# Mutating a minibinder against pseutarin-C

The target was the plastocyanin-like domain of the non-catalytic subunit of the venom prothrombin activator pseutarin-C.

Target sequence: KNWEYFIAAEEITWDYAPEIPSSVDRRYKAQYLDNFSNFIGKKYKKAVFRQYEDGNFTKPTYAIWPKERGILGPVIKAKVRDTVTIVFKNLASRPYSIYVHGVSVSKDAEGAIYPSDPKENITHGKAVEPGQVYTYKWTVLDTDEPTVKDSECITKLYHSAVDMTRDIASGLIGPLLVC

Starting binder: SKEEEIQMLEIERAVYRSVIKNIGIQIEAIEELNRIAPSDVLKKAIQFLKEEKNEFEEELKEVEKRLKELQ

Predicted structure:
Amino acid sequence: KNWEYFIAAEEITWDYAPEIPSSVDRRYKAQYLDNFSNFIGKKYKKAVFRQYEDGNFTKPTYAIWPKERGILGPVIKAKVRDTVTIVFKNLASRPYSIYVHGVSVSKDAEGAIYPSDPKENITHGKAVEPGQVYTYKWTVLDTDEPTVKDSECITKLYHSAVDMTRDIASGLIGPLLVC
Amino acid sequence: SKEEEIQMLEIERAVYRSVIKNIGIQIEAIEELNRIAPSDVLKKAIQFLKEEKNEFEEELKEVEKRLKELQ
């Protein structure tokens, strides 16, 4: 069976100043706060994965980002031996990718890019540039099948791997359920 | 002026406190994932975020020091 996901990388803006004292002059507050927030935003860029209903990338699967989840992307479910297709659109300003971490997947030449060595970084040619769309296809291998002790599904990870540490720290990470 | 500088510093303090709080929320979320699915890449990201948080905490200390000096 083929499972299809439409996922975008999007930059988000945090509310940097929810609790400024009311005694601050309103005109000065608006001007200075805007300038300072832009300065902080340039130094501290956040991006997240967001799921959409289809390949037009116009209607997300939910209207408001859940505050309680923090920075986690949507849950991707993958069944052993099933094919997972991820149509990924990069709506952010930096190159990003989708990499499945800790799961053995088949190499698939049809639009999919996989590391040939688990320790290898994704090469420059695997990154999805801002504004571009790329389709990943994988098949989850039997070697990662949940055991009887794992009961139903096990939790793994997917994340951007253009610069793994920076990308995960920016928010480009989510859970992968392997069933 | 002194009054203007105090207002600027009060805004900076509020912004730094908010950024520090948000980084803390990021760290907690990734720490929870690391408990469920332990990974060296998560540990590196947590350390990166802790270093970022510390940098903003040092900026906040300077803002608080300057506010104390002006009052």

All structures and binding outcomes here were predicted by a computer model, not measured.

## V15T/A45S

The V15T/A45S variant came out level with the starting design in the prediction and was not kept. The binder's Ser45 added a hydrogen bond to the backbone of target Thr165, while position 15 kept target Phe36 but lost target Tyr16. The gain and loss may have cancelled.

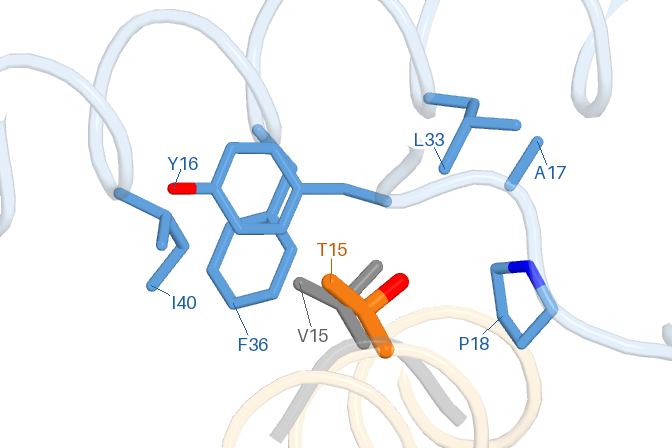
V15T near target Tyr16 and Phe36, with the old side chain gray, the new one orange and target residues blue. In every panel, a dashed line is a polar contact in that particular model; some don't hold up in repeat predictions, and the text doesn't count them.

## N22R/F48Y

The calculation favored N22R/F48Y, which became the running best. Binder Arg22 lay against target Trp14, as asparagine had. On the binder's second helix, Tyr48 retained target Thr165 and Ala169 and also reached Arg166. Extending the ring with a hydroxyl may suit that partly polar patch, though neither mutation was tested alone.

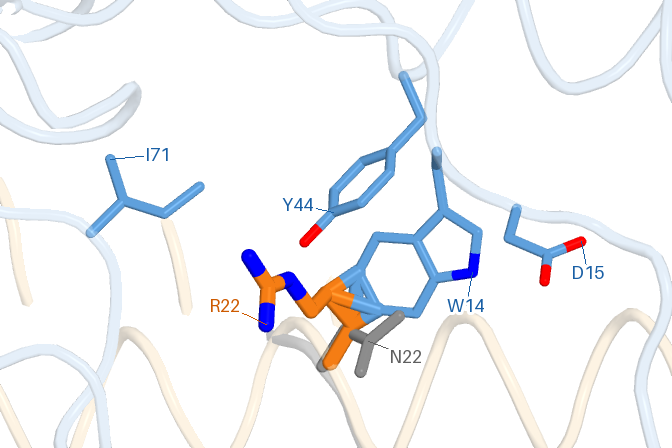
N22R beside target Trp14, Asp15, Tyr44 and Ile71.

## Q26D/I30L

Q26D/I30L made no clear predicted difference and was set aside. Binder position 26 traded a hydrogen bond to the backbone of target Ile71 for one to target Tyr44 and a salt bridge with Lys46. Binder Leu30 met target Ile71. Burying a charge costs favorable interactions with water, which may have offset the new pairing.

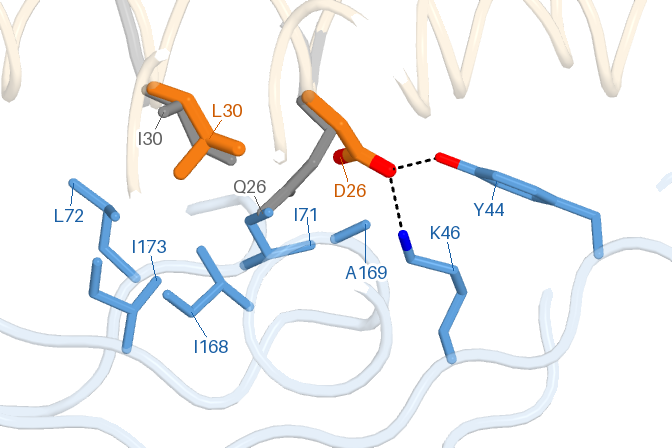
Q26D/I30L with target Tyr44, Lys46 and Ile71.

## Y16I/V41F

With Y16I/V41F, the design was less likely to bind than the running best, by the model. Binder Phe41 added target Leu157 and His159 to valine's partners, His101, Met164 and Ile168. However, binder position 16 lost its hold on target Phe36 and Ile40. Either losing that aromatic contact or adding bulk at 41 could have been responsible.

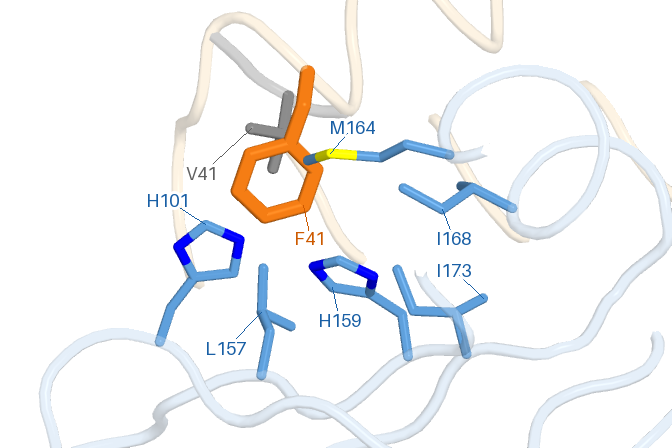
V41F among target His101, Leu157, His159, Met164 and Ile168.

## E12M/E52T

E12M/E52T was predicted to be harmless but brought no gain, so the running best stood. Binder Met12 gave up a hydrogen bond to target Tyr32, and binder Thr52 lost both target Tyr44 and a salt bridge with Lys46. Neither polar link appeared essential.

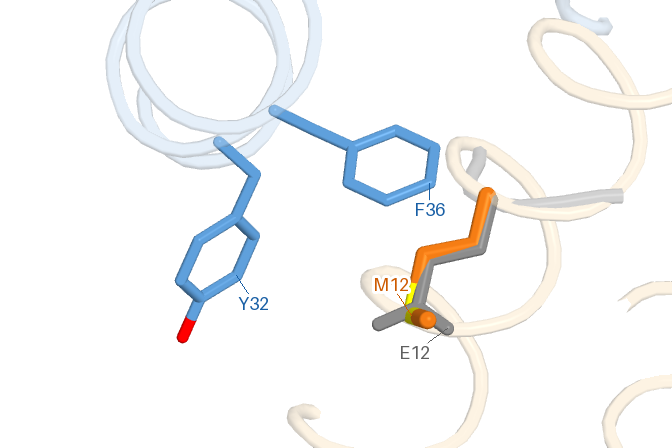
E12M next to target Tyr32 and Phe36.

## E12Q/V41F

The E12Q/V41F variant fell behind the running best in the prediction. Binder Gln12 preserved glutamate's contacts with target Tyr32 and Phe36, while Phe41 again reached target Leu157 and His159. Two setbacks sharing Phe41 suggested that the ring fitted this version of the binder poorly, although its added contacts did not show why.

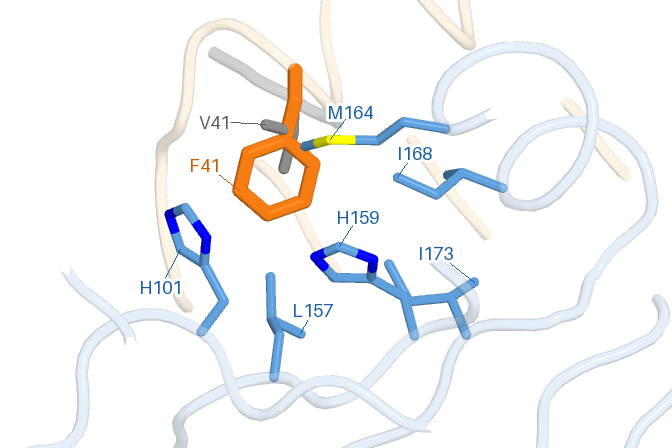
V41F facing target His101, Leu157 and His159.

## A14V/V19F

The calculation was indifferent to A14V/V19F, and neither was retained. On the binder's first helix, Val14 extended from target Pro18 to Ile20 and Pro21. Position 19 exchanged target Tyr16 and Tyr44 for Trp14, Phe36 and Ile40, so the added bulk seemed to relocate packing without improving it.

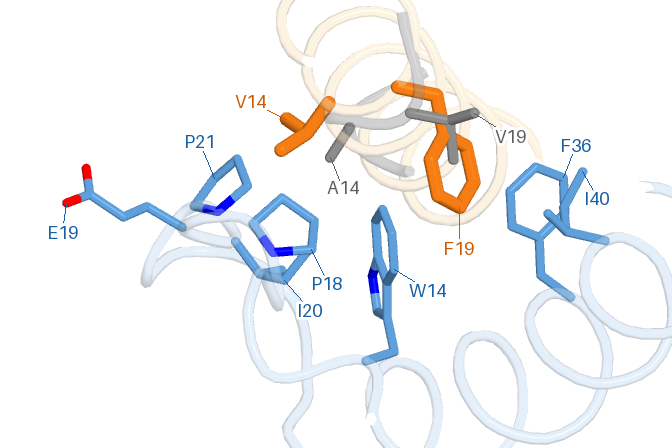
A14V/V19F with target Trp14, Pro18, Ile20 and Phe36.

## L42Y/E55Q

L42Y/E55Q was predicted to be harmful and was dropped. Binder Tyr42 kept target Leu157 and Ile173 and added His101 and Ile168, while binder Gln55 gained a hydrogen bond to target Tyr44. These gains did not explain the result, but tyrosine's bulk and hydroxyl may have been awkward among mostly nonpolar neighbors.

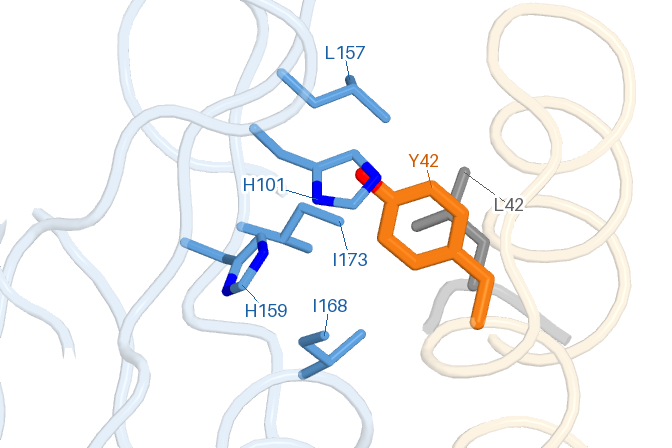
L42Y among target His101, Leu157, Ile168 and Ile173.

## E12Q/I25F

E12Q/I25F came out slightly ahead in the prediction and became the running best. Binder Phe25 touched target Glu68 as well as Arg69, and binder Arg22 gained a hydrogen bond to the backbone of target Pro66. Position 12 kept the same partners, so the ring's broader coverage of this target loop was a plausible, unproven cause.

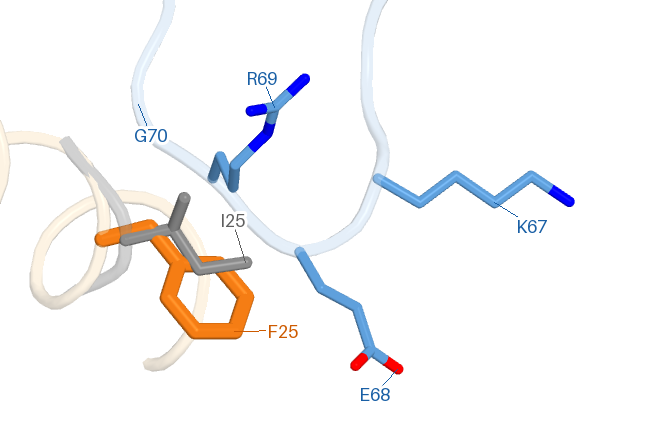
I25F alongside target Lys67, Glu68, Arg69 and Gly70.

## I30L/V41I

By the model, I30L/V41I was about as likely to bind as the running best, which stayed unchanged. Binder Ile41 added target His159, whereas binder Leu30 only grazed target Ile168, where isoleucine had rested. These conservative swaps may simply have balanced out.

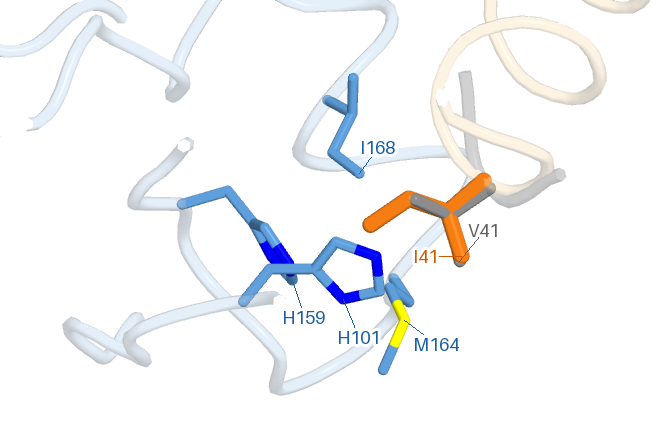
V41I near target His101, His159, Met164 and Ile168.

## Q7E/Y48E

The calculation disfavored Q7E/Y48E, and it was discarded. Binder position 7 lost target Val24 and its hydrogen bond to the backbone of target Asp25. Binder Glu48 hydrogen-bonded to target Tyr44 but let go of Arg166 and Ala169, and the whole binder shifted. Glutamate offers neither glutamine's hydrogen-bond donor nor tyrosine's broad face, so either mutation could have hurt.

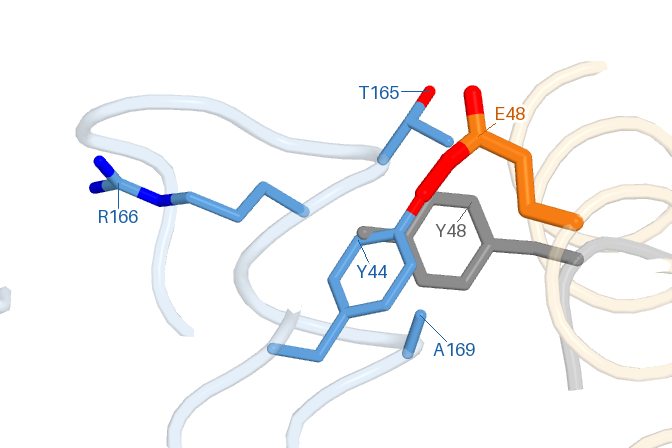
Y48E with target Tyr44, Thr165, Arg166 and Ala169.

## A37V/V41F

A37V/V41F was predicted to be helpful and was carried forward as the running best. In the loop between the binder's helices, Val37 touched target Thr155 in addition to Leu157. Binder Phe41 made the same contacts as in the disfavored variants, including target Leu157. Val37 may have helped seat the ring, or supplied the gain itself; the binder also now carried Phe25.

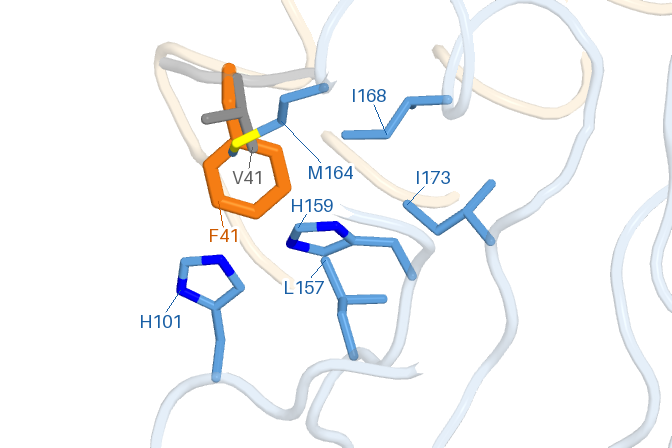
V41F beside target His101, Leu157, His159 and Met164.

## Q12E/F41V

Reverting two positions with Q12E/F41V was probably harmful in the prediction, so the running best held. Binder Glu12 regained a hydrogen bond to target Tyr32, while Val41 lost target Leu157 and His159. This undid the very pair disfavored earlier, suggesting that its value depended on the binder's Phe25, Val37 or both.

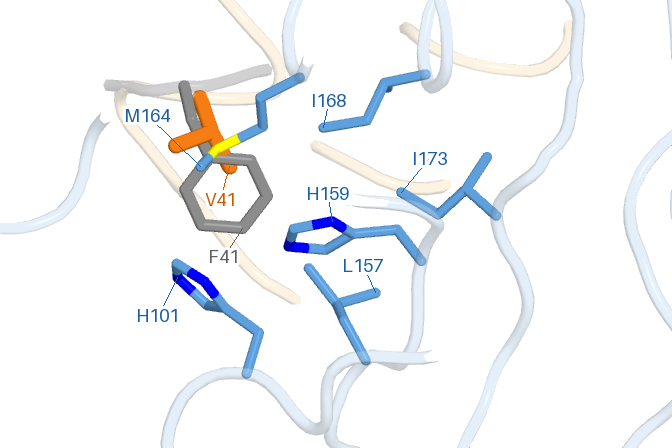
F41V among target His101, Leu157, His159 and Ile168.

## Q7L/M8V

Q7L/M8V was probably less likely to bind, by the model, and was not adopted. Binder Val8 still touched target Tyr32. Binder Leu7 stayed against target Val24 and Tyr28 but could not hydrogen-bond to the backbone of Asp25. Both replacements of binder Gln7 lost that bond, hinting that it mattered, though V15T/A45S had lost it without a net penalty.

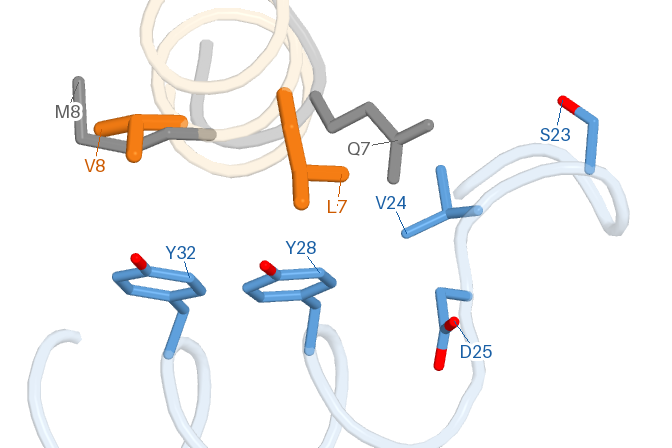
Q7L/M8V near target Val24, Asp25, Tyr28 and Tyr32.

## The resulting design

The overall best carried E12Q/N22R/I25F/A37V/V41F/F48Y. It came out far ahead of the start in the prediction, with a confidently modelled interface.

Final binder: SKEEEIQMLEIQRAVYRSVIKRIGFQIEAIEELNRIVPSDFLKKAIQYLKEEKNEFEEELKEVEKRLKELQ

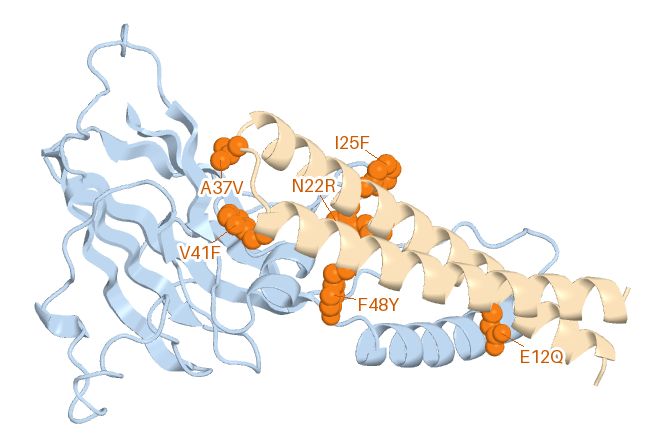
The final complex, with the target pale blue, the binder pale orange and the mutated side chains as orange spheres.

## What this target wants from a binder

The predictions favored a nonpolar binder cluster of Leu33, Val37, Phe41 and Leu42 around target Leu157, extending to Thr155, His159 and Ile168. They also favored designs with binder Tyr48 against target Thr165, Arg166 and Ala169, binder Arg22 beside target Trp14 and, slightly, binder Phe25 along target Lys67 to Arg69. The best design retained a hydrogen-bonding Gln7 at target Asp25 and an aromatic binder Tyr16 against target Phe36. Because mutations came in pairs, these individual preferences remain inferences.

Binder positions 12 and 52 appeared tolerant, and extra hydrogen bonds or salt bridges did not reliably help. The predictions argued against variants that removed the binder's rings at 16 or 48, replaced Gln7 with glutamate or probably leucine, put tyrosine at 42, or introduced Phe41 without Phe25 and Val37 alongside it.